User: The target is a DUF4168 domain-containing protein from Flavobacteriaceae: MLTVKRLKIALIFVAILGSVNMFAQAQPSVTPAKAENVSDAELQQFADAYMAMQKENQQAQQVMAKTIEEEGLELDRFNEIHKASMDPNTEIEASEEEIAMHKAAIAKLEKLQPEFEAKMKTIIEDSGLSLDRYQALGAAIQADQALQQKLQGIMMKNVQG

The starting design is a 68-residue minibinder: SKEEELIELYQLFQELMLLLILLRKSDDDDDDDASPPTKEMLKKLWKLLIALFVDYIEAVREARRKSR

This is the structural model for those sequences.
């Protein structure tokens, strides 16, 4: 299952954030839905939202890349500086000009954040699911191979359109 | 494989974005004296998502270069 690699990557990012307690305290109290409580209609709604978000995120990639590159940094150089800036134990080895370009790009990306969040929220809610229900369905699907197979079938049918 | 890694990274990005939205919703719905650590965590999460998303964009561009 591909979910094992996703769990490992998520645990690495939690470790980079540096606090299991902060993560646990901020985590929403959402219990995974039981597989028998997931209707075919809800699974269709989840598939519709999930596929629409994949399309929206492809557009978001172009916007983010353009935002960074317009400030004068190539993406790989931006991310070297960015990752160093998130680690207080790492000196940022960059010119004053590159540091200023990174700060300008970050400021623009922070202004874009509410738009990305609003688009994702709208996509999920337009499918007919609350955000909490979408998360609960996702957790149930990850835990249940029969639901995974049903979802894959729905998504393969939609991709042919 | 590299294709599996791209799919997993993309799905992880979507899951982390949803987590960020839900955490921000919970913070707004709670009392206005809600915890400052939650706000700091949201800022760190957004910066992490930027790093992840840029890595993903670069991996997609590299894959496109090799397929030509």
């Amino acid at each position: 299952m591909l979910t094992v690699k996703r769990l490992k990557i998520a645990l690495i990012f939690v470790a980079i954030l540096g606090s299991v307690n902060m993560f646990a305290q901020a985590q929403p109290s959402v219990t995974p839905a039981k597989a028998e409580n997931v209707s075919d209609a809800e699974l269709q709604q989840f598939a519709d939202a999930y596929m629409a978000m994949q399309k929206e995120n492809q557009q978001a990639q172009q916007v983010m890349a353009k935002t960074i590159e317009e400030e004068g940094l190539e993406l790989d150089r931006f991310n070297e500086i960015h990752k160093a800036s998130m680690d207080p134990n790492t000196e940022i080895e960059a010119s004053e000009e590159e540091i200023a370009m990174h700060k300008a790009a970050i400021a623009k990306l922070e202004k874009l954040q509410p738009e990305f969040e609003a688009k994702m929220k709208t996509i999920i809610e337009d499918s007919g699911l609350s955000l909490d229900r979408y998360q609960a369905l996702g957790a149930a699907i990850q835990a249940d191979q029969a639901l995974q197979q049903k979802l894959q079938g729905i998504m393969m049918k939609n991709v042919q359109g | 494989s590299k294709e599996e890694e791209l799919i997993e990274l993309y799905q992880l990005f979507q899951e982390l974005m949803l987590l960020l939205i839900l955490l921000r919703k919970s913070d707004d719905d709670d009392d206005d004296d809600a915890s400052p650590p939650t706000k700091e965590m949201l800022k760190k999460l957004w910066k992490l998502l930027i790093a992840l998303f840029v890595d993903y964009i670069e991996a997609v561009r590299e894959a496109r270069r090799k397929s030509r």

Where do they meet?

Expert: Binder helix 1 touches the target around Tyr50 to Asn57, Phe116 to Met120 and Leu131 to Gln135. Binder helix 2 lies against target residues including Gln61, Met64, Leu75, Phe78, His82 and Leu109. Both also reach the target's N-terminal region. All structures and outcomes here are computed predictions, with no binding measurements behind them.

User: Do isoleucine in place of the binder's Tyr10 and phenylalanine in place of its Glu58 bring about stronger binding?

Expert: No, predicted binding roughly matches the start, which remains the working design. On helix 1, Ile10 still touches target Asn57 but lacks the hydroxyl for tyrosine's hydrogen bonds to the target backbone. On helix 2, Phe58 keeps target Asp76 and loses Leu75.

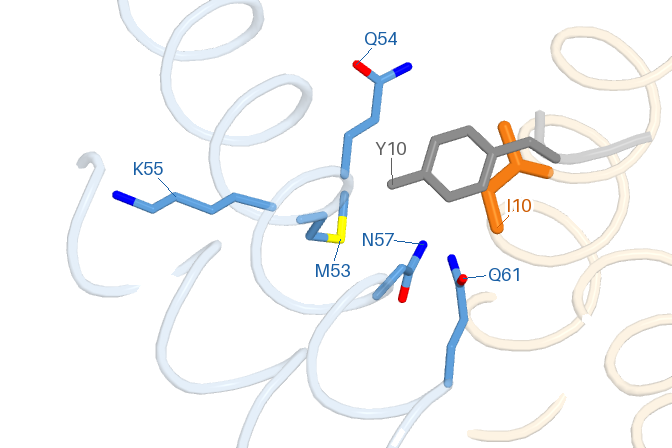
Isoleucine (orange) in place of Tyr10 (gray), with target residues including Met53, Gln54 and Asn57 in blue. Each close-up shows one of several predicted models, with close polar atoms joined by dashes; some don't hold up in repeat predictions, and the text doesn't count them.

User: Is the variant with asparagine in place of Lys47 and glutamine in place of Arg68 an improvement?

Expert: Yes, a predicted improvement, and it becomes the working design. Asn47 on helix 2 meets target His82 and Met86 just as lysine does, while loop position 68 has no lasting contact either way. These contacts don't explain the gain, and neither substitution can be credited alone.

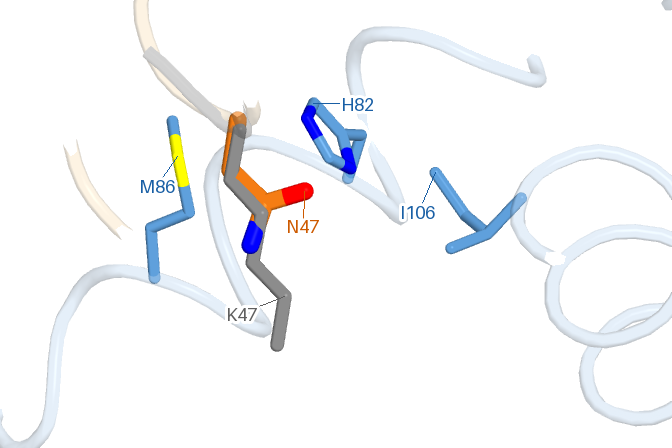
Asparagine in place of Lys47, with target His82, Met86 and Ile106.

User: Good or bad for binding: alanine in place of Ile50?

Expert: Very bad in the prediction, so isoleucine stays. From helix 2 it nestles against target Phe78, His82 and Leu109; with alanine, the binder cannot be placed reliably. A methyl group is probably too small to fill this largely hydrophobic patch.

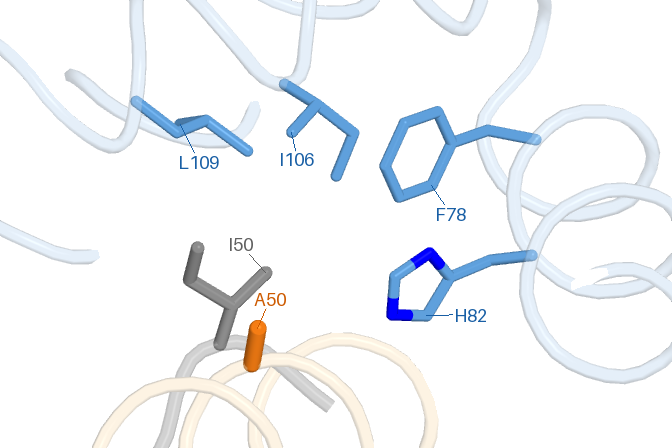
Alanine in place of Ile50, with target Phe78, His82 and Leu109.

User: Does alanine in place of Phe53 strengthen binding?

Expert: Yes, stronger binding is predicted, and the substitution is kept. This helix 2 position gives up target Asn57 and Ala60 but retains Gln61 and Met64, while the binder's Phe13 now reaches target Asn57, Gln61 and Met64. The rigid ring at 53 may crowd this surface.

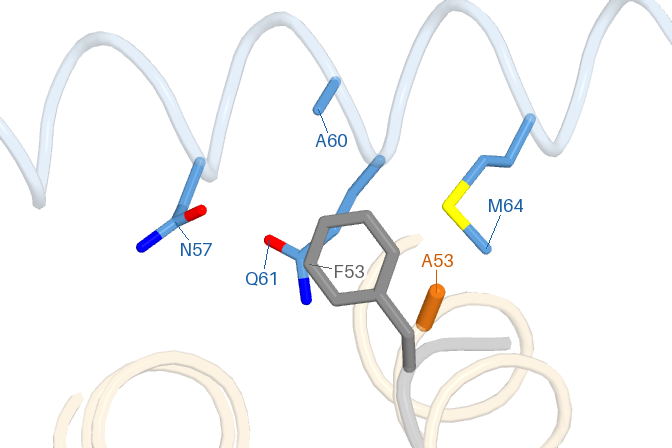
Alanine in place of Phe53, with target Asn57, Ala60, Gln61 and Met64.

User: Does glutamate in place of Asn47 represent an improvement?

Expert: No, modelled binding is neither better nor worse, and Asn47 stays. Both residues touch target His82 and Met86. The hydrogen bond to His82 comes from the binder's backbone, which may explain the tolerance.

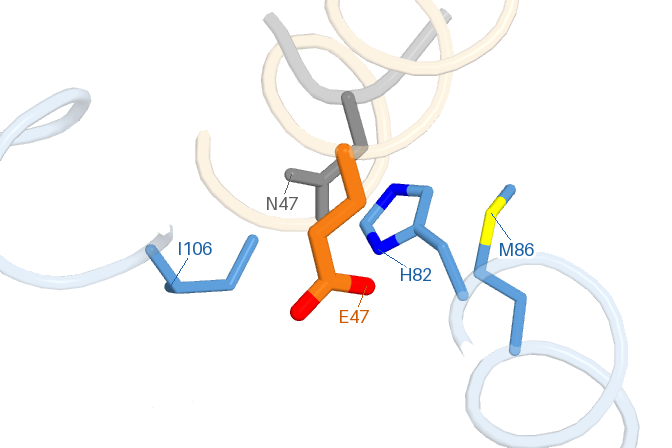
Glutamate in place of Asn47, with target His82 and Met86.

User: Is serine in place of Ile21 good or bad?

Expert: Bad, with a large predicted loss, so it is dropped. Ile21 on helix 1 rests against target Glu117, Met120, Lys121 and Leu131, whereas serine only grazes Glu117. A small polar group probably cannot cover the nonpolar parts of those side chains.

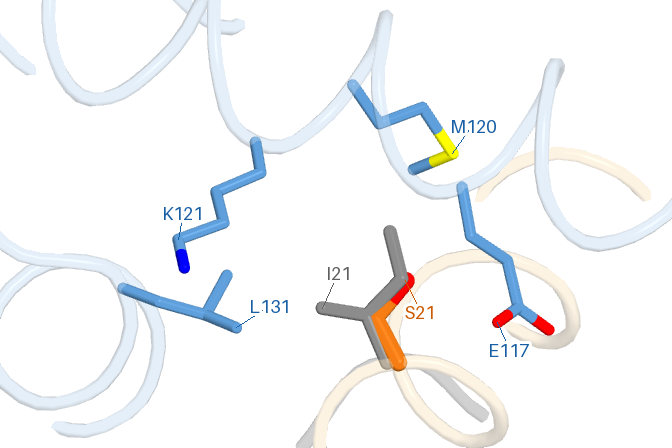
Serine in place of Ile21, with target Glu117, Met120, Lys121 and Leu131.

User: Do isoleucine in place of Ala51 and glutamine in place of Glu58 give stronger binding?

Expert: No, computed binding is level with the working design, which stands. On helix 2, Ile51 keeps the backbone hydrogen bond to target Asn79 and adds contact with His82 and Lys83. Gln58 removes a negative charge beside target Asp76. However, binder Asp55 loses its salt bridge to target Lys83, possibly offsetting these gains.

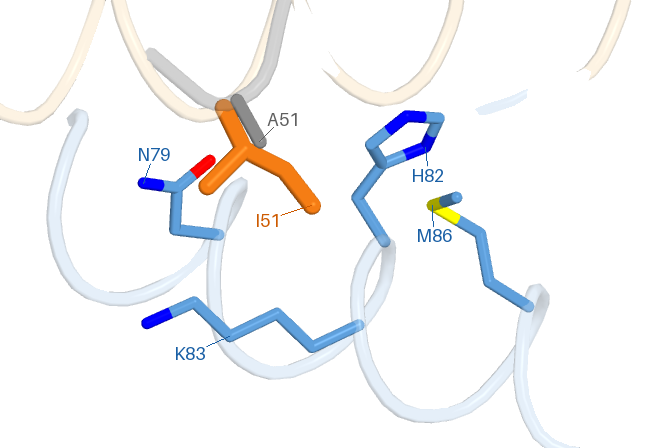
Isoleucine in place of Ala51, with target Asn79, His82 and Lys83.

User: Is the variant with valine in place of both Thr38 and Lys44 an improvement?

Expert: No, it is predicted to bind about as well, and is set aside. The original helix 2 residues only brush the target, Thr38 at Met22 and Lys44 at Ile16 and Leu17. Neither valine holds a contact, but there seems little to lose.

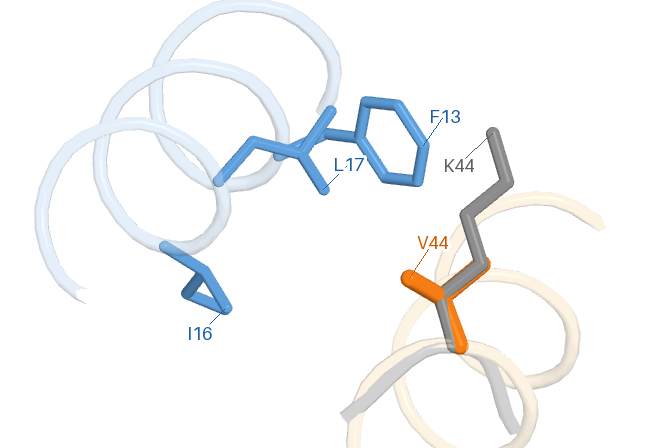
Valine in place of Lys44, with target Phe13, Ile16 and Leu17.

User: Good or bad: lysine in place of Arg24, arginine in place of Ala53 and histidine in place of Glu58?

Expert: Neither, by prediction, and none is kept. Lys24 on helix 1 preserves the salt bridge to target Glu117, while His58 keeps target Asp76 but loses Leu75. Arg53 trades contact with target Gln61 for a hydrogen bond to Asn57, so a long, flexible side chain apparently fits here, at least in this combination.

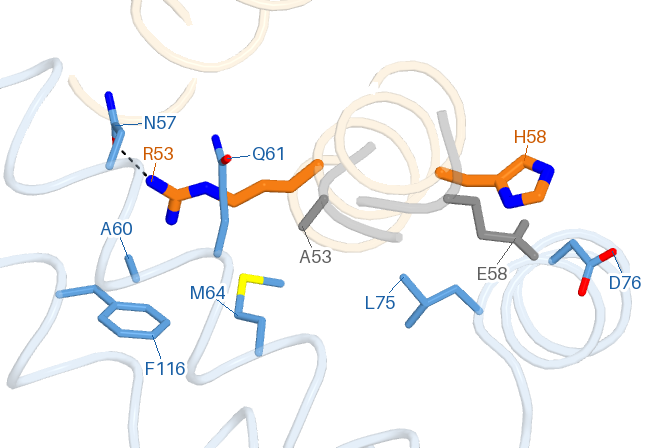
Arginine in place of Ala53 and histidine in place of Glu58, with target Asn57, Met64, Leu75 and Asp76.

User: Do histidine in place of Ile21 and glutamate in place of Ala53 strengthen binding?

Expert: No, predicted binding weakens sharply, and both are dropped. His21 loses target Met120. Glu53 adds a hydrogen bond to target Gln61, while binder Phe13 loses target Gln61 and Met64. The serine result makes a polar residue at 21 the likelier cause, though Glu53 may contribute.

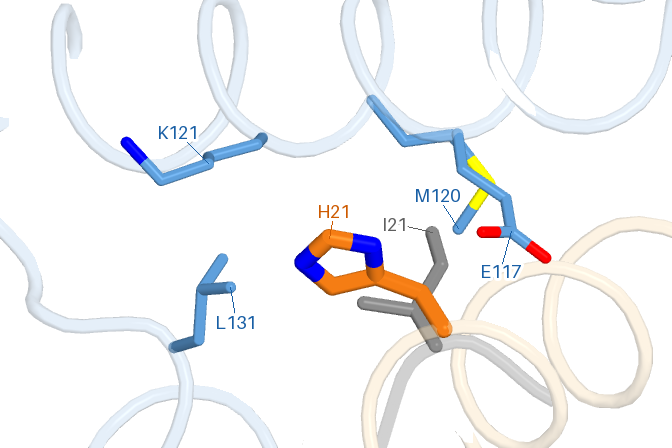
Histidine in place of Ile21, with target Glu117, Met120 and Lys121.

User: Is it an improvement to have methionine in place of Leu18, glutamate in place of Asp55 and glutamine in place of Glu58?

Expert: No, expected binding is about the same, so the working design stands. Met18 on helix 1 adds target Ile124 alongside Tyr134. Glu55 on helix 2 keeps the salt bridge to target Lys83 but loses the hydrogen bond to Asn79, and Gln58 retains only target Leu75. These changes may balance out.

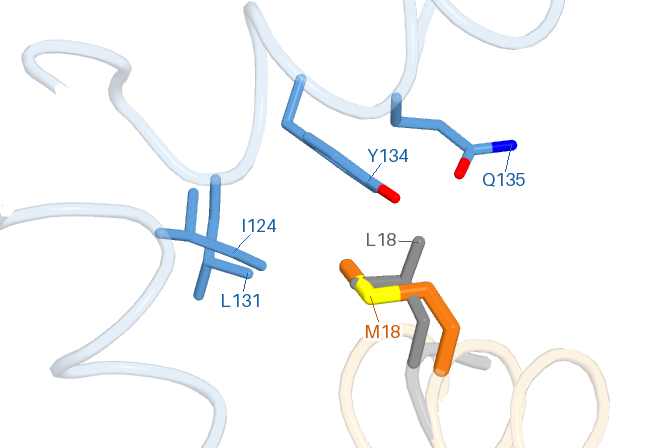
Methionine in place of Leu18, with target Ile124 and Tyr134.

User: Good or bad: asparagine in place of Gln14, serine in place of Leu18 and aspartate in place of Ile57?

Expert: Bad, by a wide predicted margin, and none is kept. On helix 1, the shorter Asn14 loses hydrogen bonds to the backbone of target Tyr50 and Gln54, bonding to Asn57 instead, and Ser18 scarcely reaches target Tyr134. On helix 2, Asp57 loses target Gln61 and Gln62 and puts a charge against nonpolar Ala65 and Leu75. Any of these could hurt.

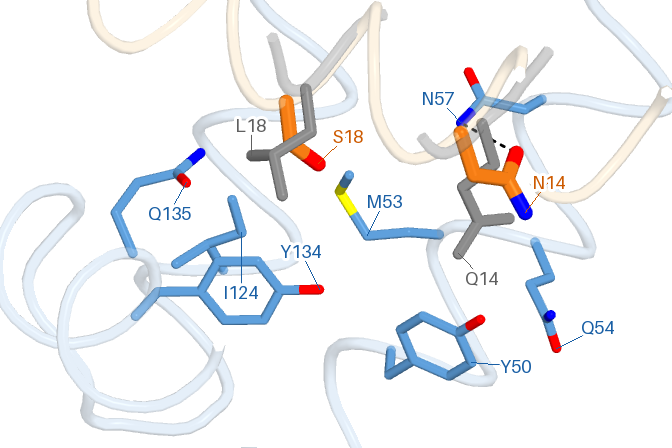
Asparagine in place of Gln14 and serine in place of Leu18, with target Tyr50, Gln54 and Tyr134.

User: Does binding strengthen with asparagine in place of Tyr10, phenylalanine in place of Leu22 and methionine in place of Glu58?

Expert: Yes, it is predicted to, and all three join the working design. Where tyrosine simply touches target Gln54, Asn10 hydrogen-bonds to its backbone and to Gln61. Phe22 on helix 1 exchanges target Pro28 and Leu131 for aromatic Tyr134, keeping Gln135. Met58 lies against target Leu75 and Asp76 without glutamate's repelling charge. Their contributions cannot be separated.

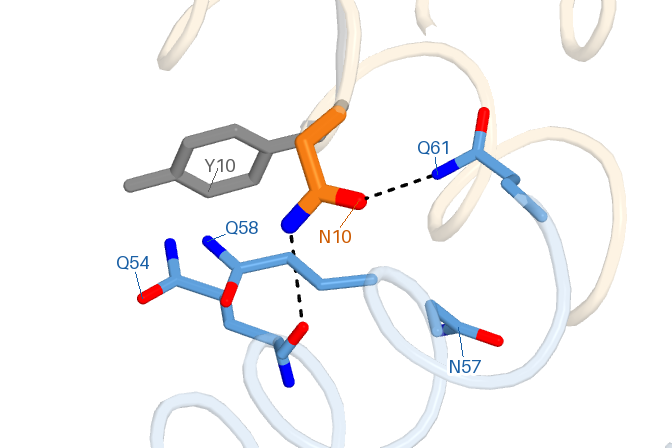
Asparagine in place of Tyr10, with target Gln54, Asn57 and Gln61.

User: Is the variant with asparagine in place of the binder's Phe13 and arginine in place of Phe22 an improvement?

Expert: No, a predicted regression, so both phenylalanines stay. Asn13 on helix 1 keeps target Gln61 but loses Asn57 and Met64. Arg22 leaves target Tyr134, forming a salt bridge with Asp132 and a hydrogen bond to Gln135. The new polar links seem not to repay the lost aromatic packing.

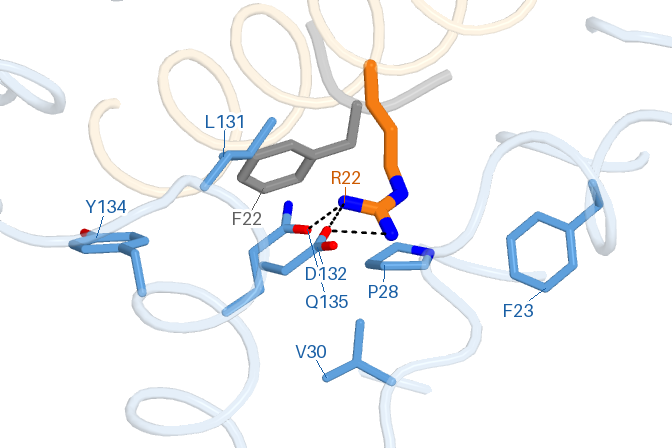
Arginine in place of Phe22, with target Pro28, Asp132, Tyr134 and Gln135.

User: Is aspartate in place of Tyr56 good or bad?

Expert: Bad for predicted binding, and tyrosine stays. From helix 2 it covers target Gln58 and Gln61. Aspartate hydrogen-bonds to Gln61 but loses Gln58, and binder Asn10 loses its own bond to Gln61. The broad ring probably suits this surface better.

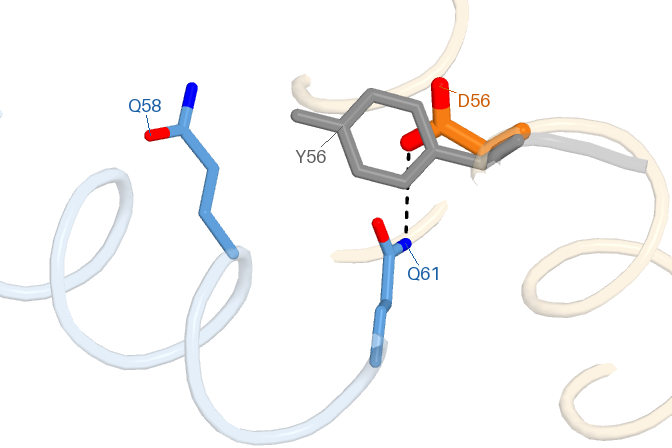
Aspartate in place of Tyr56, with target Gln58 and Gln61.

User: Do arginine in place of Ile7 and valine in place of Ile21 bring stronger binding?

Expert: No, modelled binding roughly matches the working design, and neither is adopted. Position 7 on helix 1 has no persistent contact before or after. Val21 keeps target Glu117, Met120 and Lys121, suggesting that a smaller branched hydrophobic residue suffices.

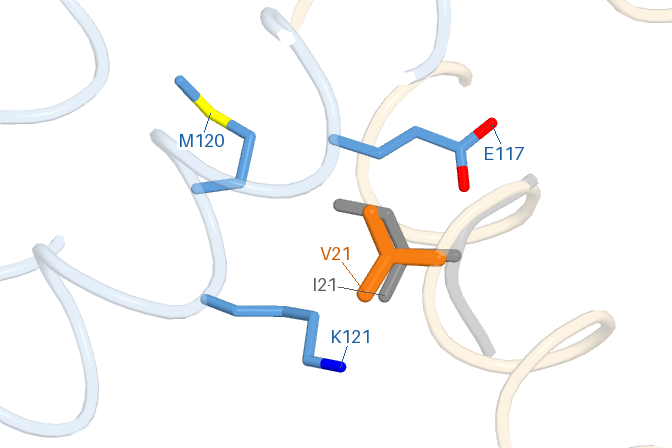
Valine in place of Ile21, with target Glu117, Met120 and Lys121.

User: Is arginine in place of Ile7 with lysine in place of Ser26 an improvement?

Expert: No, the prediction is neither better nor worse, and the variant is set aside. Arg7 again makes no lasting contact. At the end of helix 1, serine skims target Gln27, and lysine only skims that residue and its neighbours.

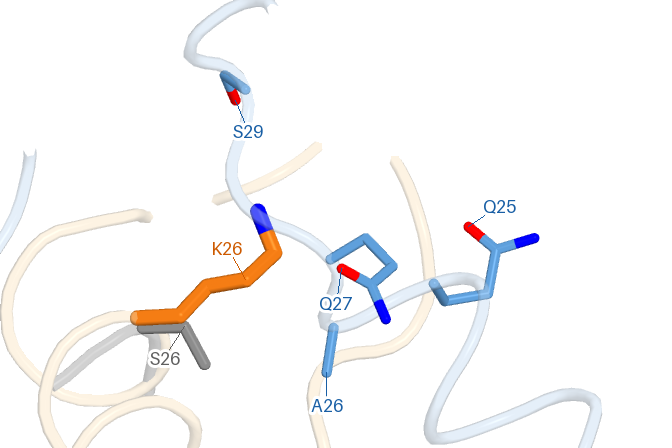
Lysine in place of Ser26, with target Gln25, Ala26, Gln27 and Ser29.

User: Which design is best overall?

Expert: The one carrying Asn10, Phe22, Asn47, Ala53, Met58 and Gln68. It has a confidently modelled interface and is predicted to bind far better than the start: SKEEELIELNQLFQELMLLLIFLRKSDDDDDDDASPPTKEMLKKLWNLLIALAVDYIMAVREARRKSQ

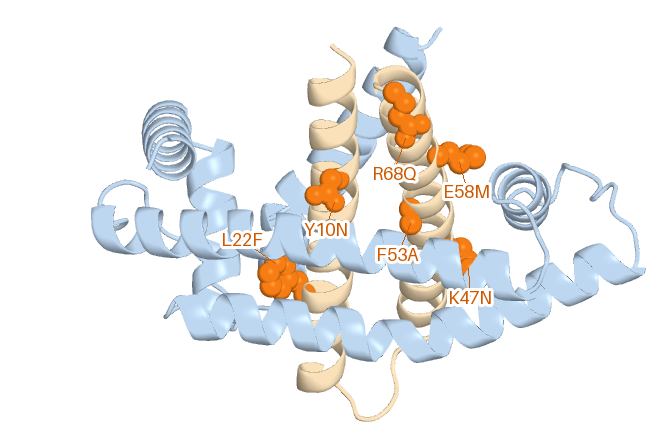
The final complex, with the target pale blue, the binder pale orange and the substituted side chains as orange spheres.

User: What does this target want from a binder?

Expert: The predictions most clearly favor branched hydrophobic residues at binder positions 50 and 21: Ile50 against target Phe78, His82 and Leu109, and isoleucine or valine at 21 against target Met120. They also prefer tyrosine to aspartate at 56, and alanine to phenylalanine at 53.

Combined substitutions give less certain support to aromatic residues at 13 and 22, nonpolar ones at 18 and 57, methionine at 58, and amides at 10 and 14 that reach the target backbone. Binder Arg24, Lys25, Asp55 and Arg61 pair with opposite charges on the target, though their individual worth is untested.

Positions 7, 26, 38 and 44 appear tolerant. The predictions argue against shrinking Ile50 to alanine, making position 21 polar, or trading broad nonpolar contact for a new salt bridge alone.